# Tuning a minibinder against a NifU family Fe-S cluster assembly protein

The starting design is a 78-residue minibinder that rests two helices against its target, a SUF system NifU family Fe-S cluster assembly protein from Chloroflexota. All structures and outcomes here are model predictions, not experimental measurements.

Target sequence: MQMPDRLDDLYKDIILDHYRRPRNEGLIPDPDLQSTGFNPFCGDQVVLTISLDGDGRISKTGFEGEGCSISQASASMLTTHLCGQTIEEAEALVQTFKGVMQGDELTEEEEDALGDIVALQGVREFPIRIKCALLGWTTLQDAIADYRKTQAG

Starting binder sequence: SLLEYQLKSRVVLFQQEFREIVELDERGGPRDDVIFLVEPFLKRLGKFMRKNPEYTDLVRIVRDIYDKMDALLKRLQQ

Predicted structure:
């Protein structure tokens, strides 16, 4: 079995770029949404902070993390696609990405929404690494859930 | 124990990352990309061994990976 094409799908230039130069690195003080994601089965961590504007749209994101290249690049890529979105749109993005990791085919609309994140499809060829790719996304999901609790009260 | 199971899971992931880096190098992946992947990996392997010394069987596996990655790094930096 040849491995090179699968490794090209895993370590794409855009993924290595996000690992080497993370976007939105740093935590936002006094954020509207925040959560810390830690997966003890991989040992990686992501802290995500988000500010909302007056219309309830994401205006700024920030993250810090420690871990493998896949978890950190995935979190960096996620943060570049959040600004301008509503909480509902961000949650839909999480569900779309989870579906991609599970093998779902993307519609044209879903591909447009994911943009460069589509590069992470190669992780599916390395199933043990899927938990790495999901860390930042489940952290966002938790941040949204926590935010909604404060709004329901 | 849950902790031991979690640590075993982390070691399996280290073994997978090790295989990926080795394959990338063997297929002629760019030297700078391989170096960039190996350097932080060595730090994570070292941290695991320092924090979990009582898990001697796991530490032995991780030390073997560490030594091989360190040798690769030195070879690439000549």
């Amino acid at each position: 079995m040849q491995m090179p094409d699968r490794l090209d799908d895993l370590y794409k230039d855009i993924i290595l770029d996000h690992y080497r130069r993370p976007r939105n690195e740093g935590l936002i003080p006094d954020p509207d949404l925040q959560s810390t994601g830690f997966n003890p089965f991989c040992g990686d961590q992501v802290v995500l902070t988000i500010s909302l504007d007056g219309d309830g749209r994401i205006s700024k994101t920030g993250f810090e993390g420690e871990g493998c290249s896949i978890s950190q690049a995935s979190a960096s890529m996620l943060t570049t696609h959040l600004c301008g979105q509503t909480i509902e749109e961000a949650e839909a993005l999480v569900q779309t990405f989870k579906g991609v990791m599970q093998g779902d085919e993307l519609t044209e609309e879903e591909e447009d929404a994911l943009g460069d994140i589509v590069a992470l499809q190669g992780v599916r060829e390395f199933p043990i690494r899927i938990k790495c790719a999901l860390l930042g996304w489940t952290t966002l999901q938790d941040a949204i859930a926590d935010y909604r609790k404060t709004q329901a009260g | 124990s849950l902790l031991e199971y979690q640590l075993k899971s982390r070691v399996v992931l280290f073994q997978q990352e090790f295989r990926e880096i080795v394959e990338l190098d063997e297929r002629g992946g760019p030297r700078d990309d391989v170096i960039f992947l190996v350097e932080p990996f060595l730090k994570r392997l070292g941290k695991f061994m320092r924090k979990n010394p009582e898990y001697t069987d796991l530490v032995r596996i991780v030390r073997d990976i560490y030594d091989k990655m360190d040798a690769l790094l030195k070879r690439l930096q000549q």

On binder helix 1, Q6, S9, R10 and L13 follow the target loop from P40 to G43. Further along, binder Q16 meets target I128 and R129, while binder E20 hydrogen-bonds to target Y11 and pairs with R129. On helix 2, binder F36, L37 and P40 gather around target Y19, and binder R44 lies against target G67 and C68.

Each mutant is built on the best design so far, called the reference, and compared with it. The starting design is the first reference.

## Helix 1 and the target's F41 loop

Carrying L2->E, the complex is predicted to be about as stable as the reference. Binder L2, at the start of helix 1, only grazes target F41, and the glutamate makes no lasting contact. There seems to be little here to gain or lose, and L2 stays.

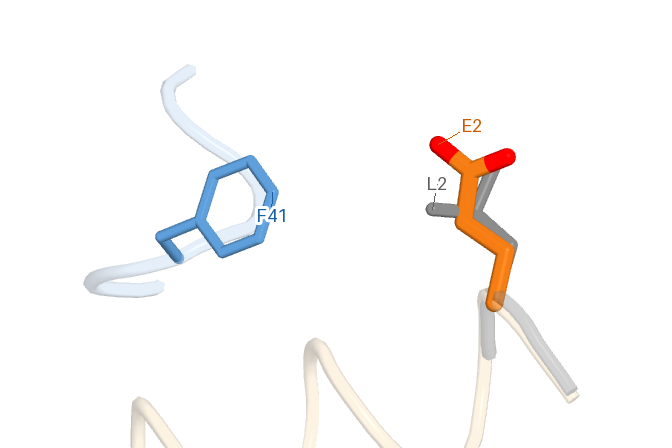
L2->E beside target F41, with the old side chain in gray, the new one in orange and the target in blue. These views use one predicted model apiece and draw its polar contacts as dashes; some don't hold up in repeat predictions, and the text doesn't count them.

The predicted outcome of S9->L is a large loss of binding. Binder S9 sits against target F41 and hydrogen-bonds to its backbone, whereas the mutant has no reliably modelled binding mode. Leucine lacks the hydroxyl and needs more room, and either difference could matter so close to the target's main chain.

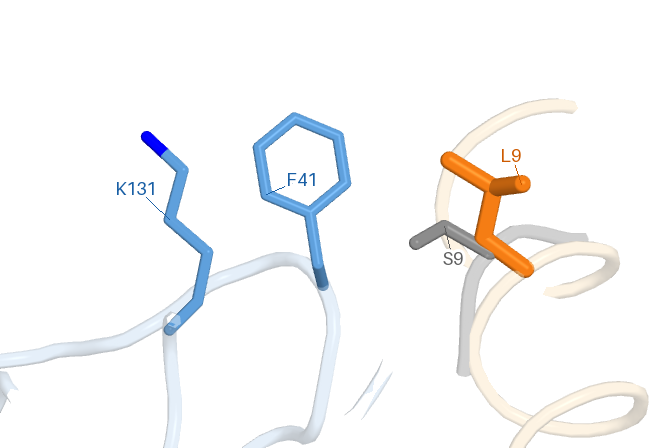
S9->L with target F41 and K131.

Our model estimates that S9->F together with L13->W sharply diminishes binding. In the reference, binder S9 holds target F41, and binder L13, one turn along, touches target C42 and I128. With both replaced, the binder's placement becomes uncertain. Two aromatic rings may crowd the loop, though their effects cannot be separated. Neither is kept.

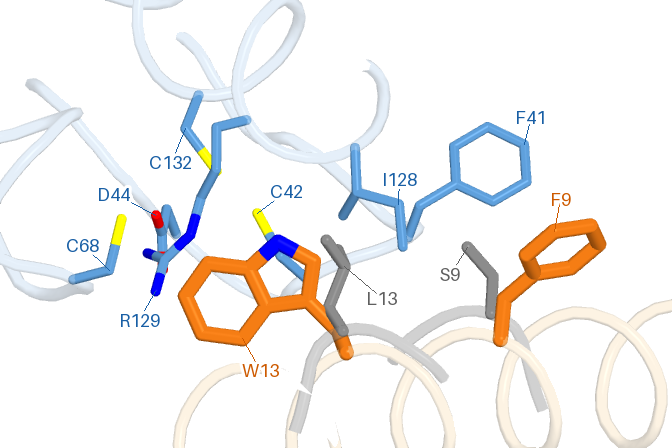
S9->F and L13->W among target residues including F41, C42 and I128.

## Around target C68 and the neighboring loop

For E17->F, the computed annotation is strongly affinity-reducing. Binder E17, on helix 1, only brushes target C68 and R129, yet the phenylalanine mutant yields no dependable complex. Such light contacts do not explain so large a loss. E17 remains.

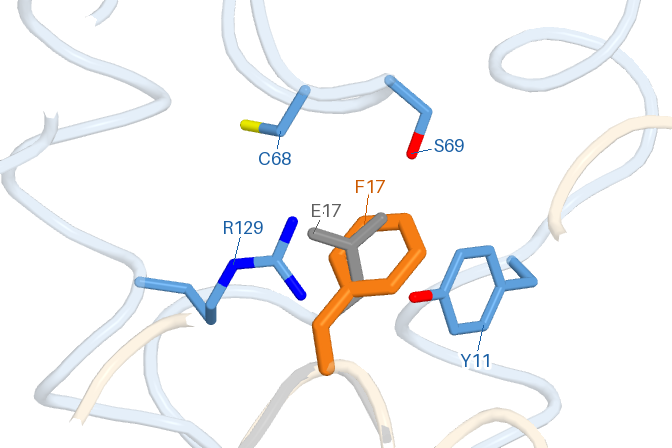
E17->F, overlaid on the reference pose, with target Y11, C68, S69 and R129.

Where R44->A is made, the binder's predicted affinity falls steeply. Binder R44 extends from helix 2 to the target loop residues G67 and C68, and with alanine the model cannot settle on a docking. A methyl group is probably too short to cover that patch, so the reference is unchanged.

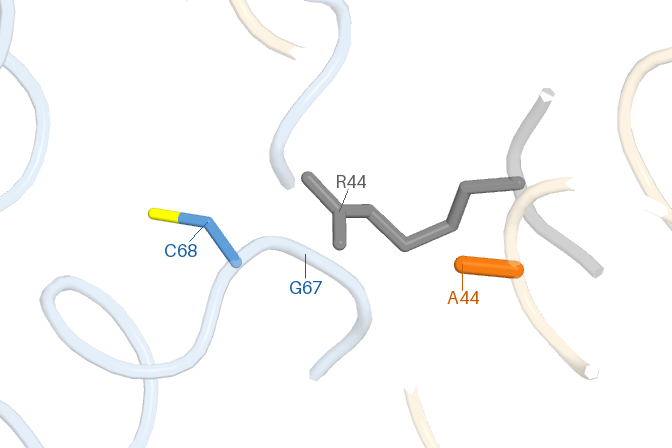
R44->A opposite target G67 and C68.

For S9->W, the model's verdict is a large loss. Tryptophan replaces the binder serine that bonds to the backbone of target F41, and no trustworthy arrangement results. As with leucine, the likely lesson is that this close approach suits a small polar side chain. S9 is retained.

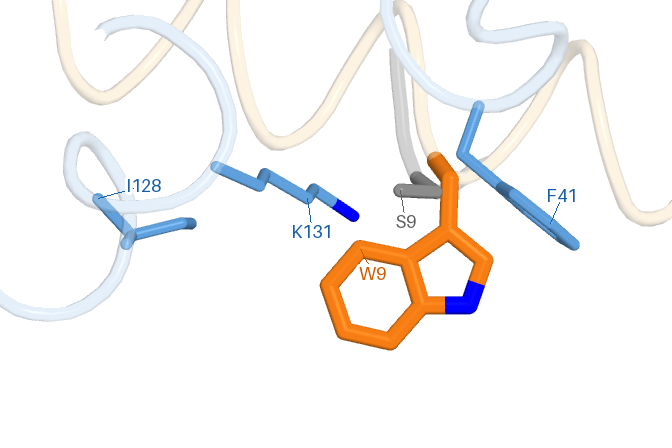
S9->W with target F41, I128 and K131.

Carrying Q6->V, the modelled complex appears far less stable than the reference. Binder Q6 lies across target P40 and F41, while the mutant's position is unresolved. Valine is shorter, branches near the backbone and is less comfortable in a helix, so it may both miss the loop and weaken helix 1. Q6 stays.

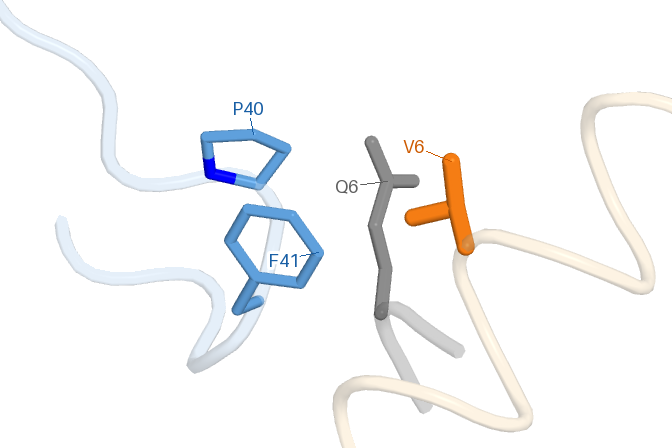
Q6->V next to target P40 and F41.

## Helix 1, from target I128 to the target's N-terminal region

The expected outcome of Q16->Y combined with E20->W is a large loss of binding. Binder Q16 contacts target I128 and R129. Binder E20 nestles among target L7, L10, Y11 and F126, with a hydrogen bond to Y11 and a salt bridge to R129. The double mutant cannot be placed with confidence and is set aside. Losing the carboxylate is a plausible cause, but added bulk at either position could also be responsible.

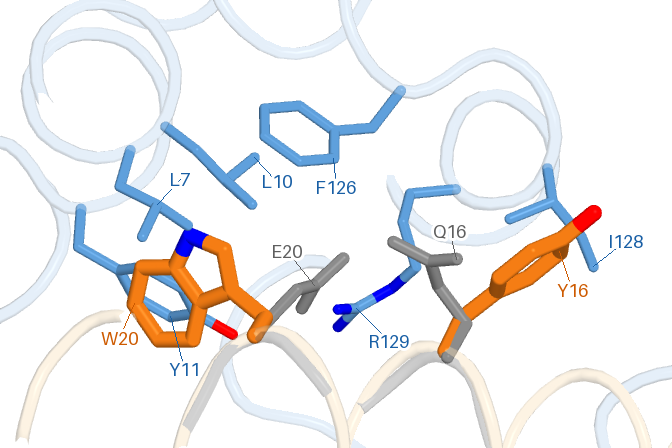
Q16->Y and E20->W, overlaid on the reference pose, with target residues including Y11, I128 and R129.

Our model estimates that L13->H boosts binding. Like leucine, binder H13 fits against target C42 and I128, but it also hydrogen-bonds to the backbones of target F41 and I128. Elsewhere, binder E20 loses touch with target F126. Histidine's ring has nitrogens that can donate and accept hydrogen bonds, which seems to suit a site combining nonpolar side chains with available backbone groups. This mutant becomes the reference.

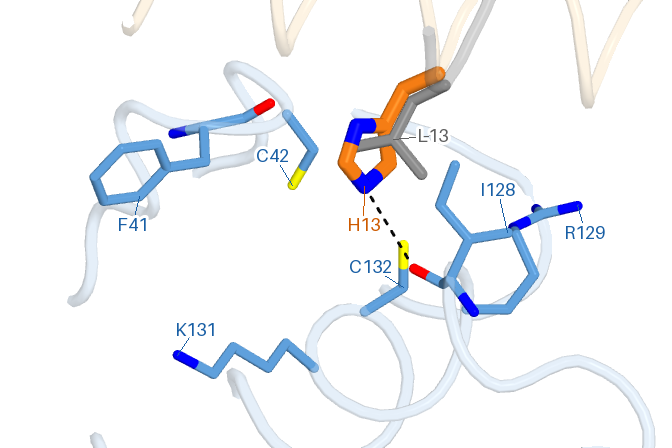
L13->H among target residues including F41, C42 and I128.

For R27->Q, the predicted annotation is affinity-neutral. In the current reference, binder R27, at the end of helix 1, touches target P4, hydrogen-bonds to its backbone and forms a salt bridge with target D8. Glutamine keeps only the packing against P4. Polar bonds at the rim may be worth little because water competes for them. The reference keeps R27.

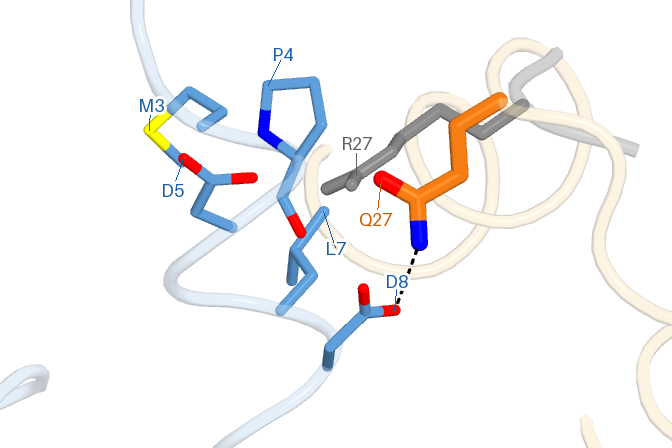
R27->Q near target P4, L7 and D8.

Where H13->I is made, computed affinity slips. Isoleucine still meets target C42 and I128 but cannot form histidine's backbone hydrogen bonds. New contacts appear from binder Q16, E20 and L24 to target R129, F126 and L7, respectively, without making up the difference. Since leucine and isoleucine both rank below histidine, its polar bonds probably supply the advantage, and H13 is carried forward.

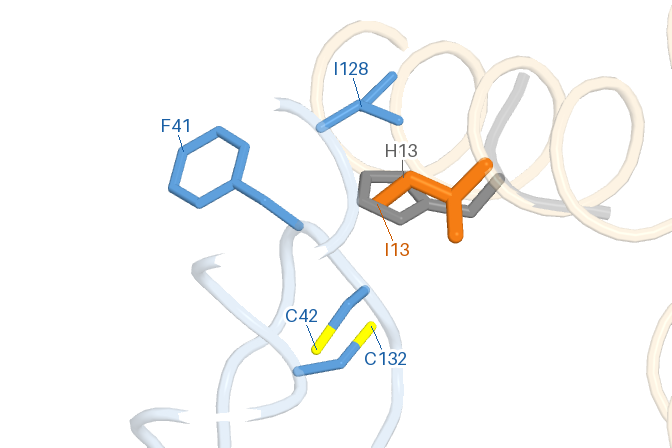
H13->I with target F41, C42, I128 and C132.

## Helix 2 and the edges of the interface

For R44->Q, the predicted verdict is a large loss. Binder R44 covers target G67 and C68, and the glutamine mutant has no well-defined bound position. Neither alanine nor this longer polar residue substitutes for arginine, suggesting that its reach, its charge or both matter. R44 stays.

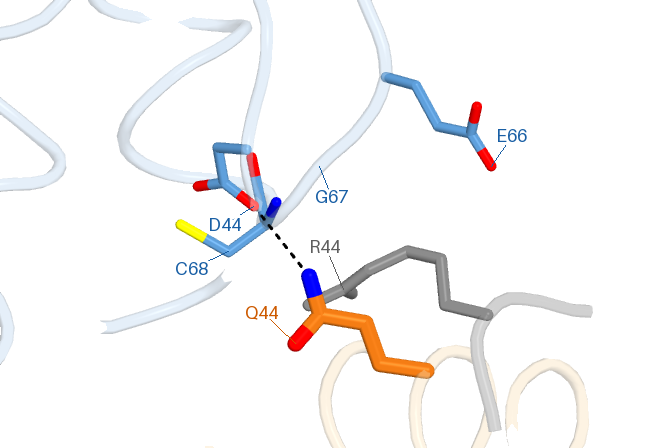
R44->Q with target D44, E66, G67 and C68.

Carrying R19->P, the complex is predicted to be much less stable than the reference. Binder R19 touches only target M1, yet with proline the whole docking becomes doubtful. Proline lacks the backbone NH needed within a helix, so it probably distorts helix 1 right beside binder E20. The mutation is dropped.

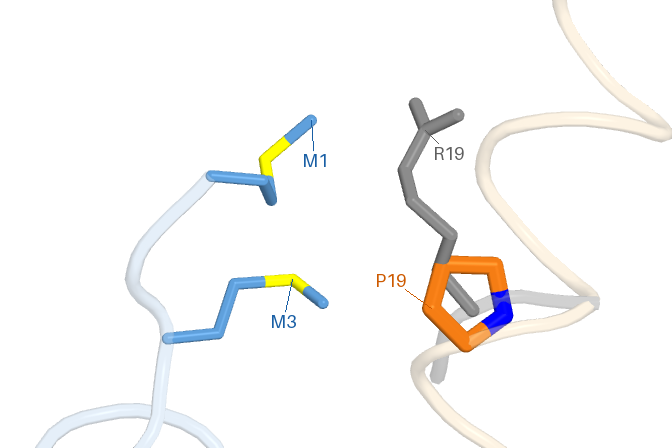
R19->P, overlaid on the reference pose, with target M1 and M3.

The modelled outcome of R19->I together with K51->E is a gain in binding. Binder position 19 gives up its contact with target M1, and binder position 51, on helix 2, has no persistent target contact before or after. The contacts therefore do not explain the gain, and neither mutation can be credited alone. The result does suggest that touching target M1 is dispensable. Both mutations enter the reference.

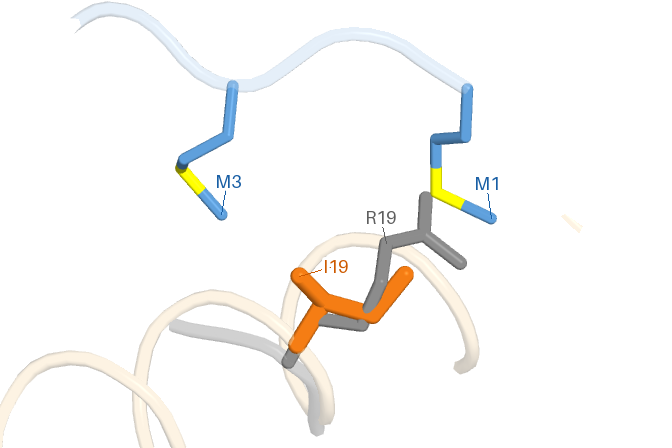
R19->I near target M1 and M3.

## Helix 2 against target Y19

Our model estimates that the binder mutation P40->K strengthens binding. Proline and lysine both rest against target Y19, and in the mutant binder D32 gains a backbone hydrogen bond with target R20. Removing a proline may let helix 2 sit more favorably, while lysine's long hydrocarbon stem can still lie along the tyrosine. This mutant becomes the reference.

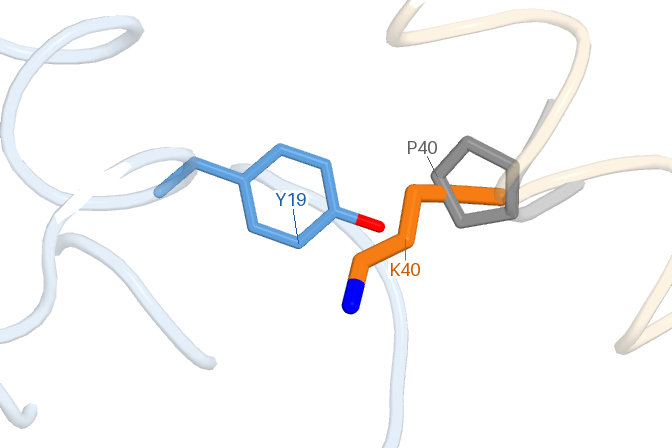
Binder P40->K beside target Y19.

For E17->Q with L37->Q, the computed annotation is strongly affinity-reducing. Binder E17 only skims target Y11, C68 and R129, whereas binder L37 tucks against target Y11, L16 and Y19. No convincing complex is predicted for the mutant. A polar amide probably suits that hydrophobic patch poorly, but the earlier change at position 17 was also costly, so either mutation could contribute. Neither is kept.

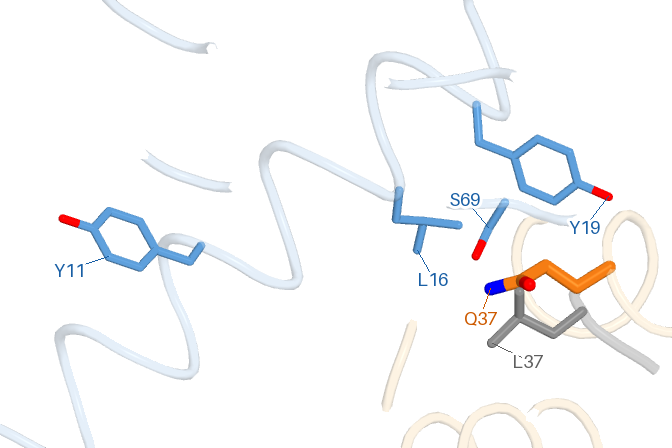
L37->Q with target Y11, L16, Y19 and S69.

## The whole interface

The best design of the series carries L13->H, R19->I, P40->K and K51->E, and its predicted binding is far better than that of the starting design.

Final binder sequence: SLLEYQLKSRVVHFQQEFIEIVELDERGGPRDDVIFLVEKFLKRLGKFMRENPEYTDLVRIVRDIYDKMDALLKRLQQ

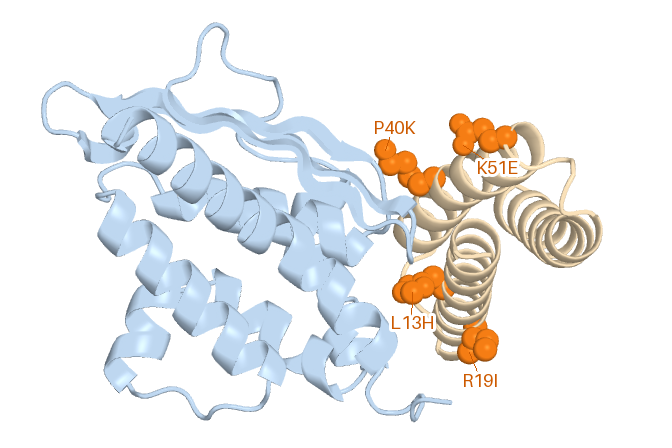
The final complex, with the target in pale blue, the binder in pale orange and the side chains that differ from the start as orange spheres.

On helix 1, the predictions favor side chains that hydrogen-bond to the target's backbone: a small serine at binder position 9 for target F41, and histidine at 13 for target F41 and I128. They also favor keeping binder Q6 against target P40 and F41. Binder Q16 beside target I128 and binder E20, bonded to target Y11 and R129, appear worth preserving, although they are tested only as a pair.

On helix 2, the preferred design covers target Y19 with hydrophobic F36 and L37, plus lysine rather than proline at position 40. It also keeps a long, positive arginine at binder position 44 over target G67 and C68. Binder positions 2 and 27, at the rim, tolerate the polar replacements tried.

The predictions argue against bulk at binder position 9, valine at 6, purely aliphatic residues at 13, paired aromatics at 16 and 20, shorter neutral residues at 44, and proline within either contacting helix. They also counsel caution in replacing binder E17, however light its contacts look.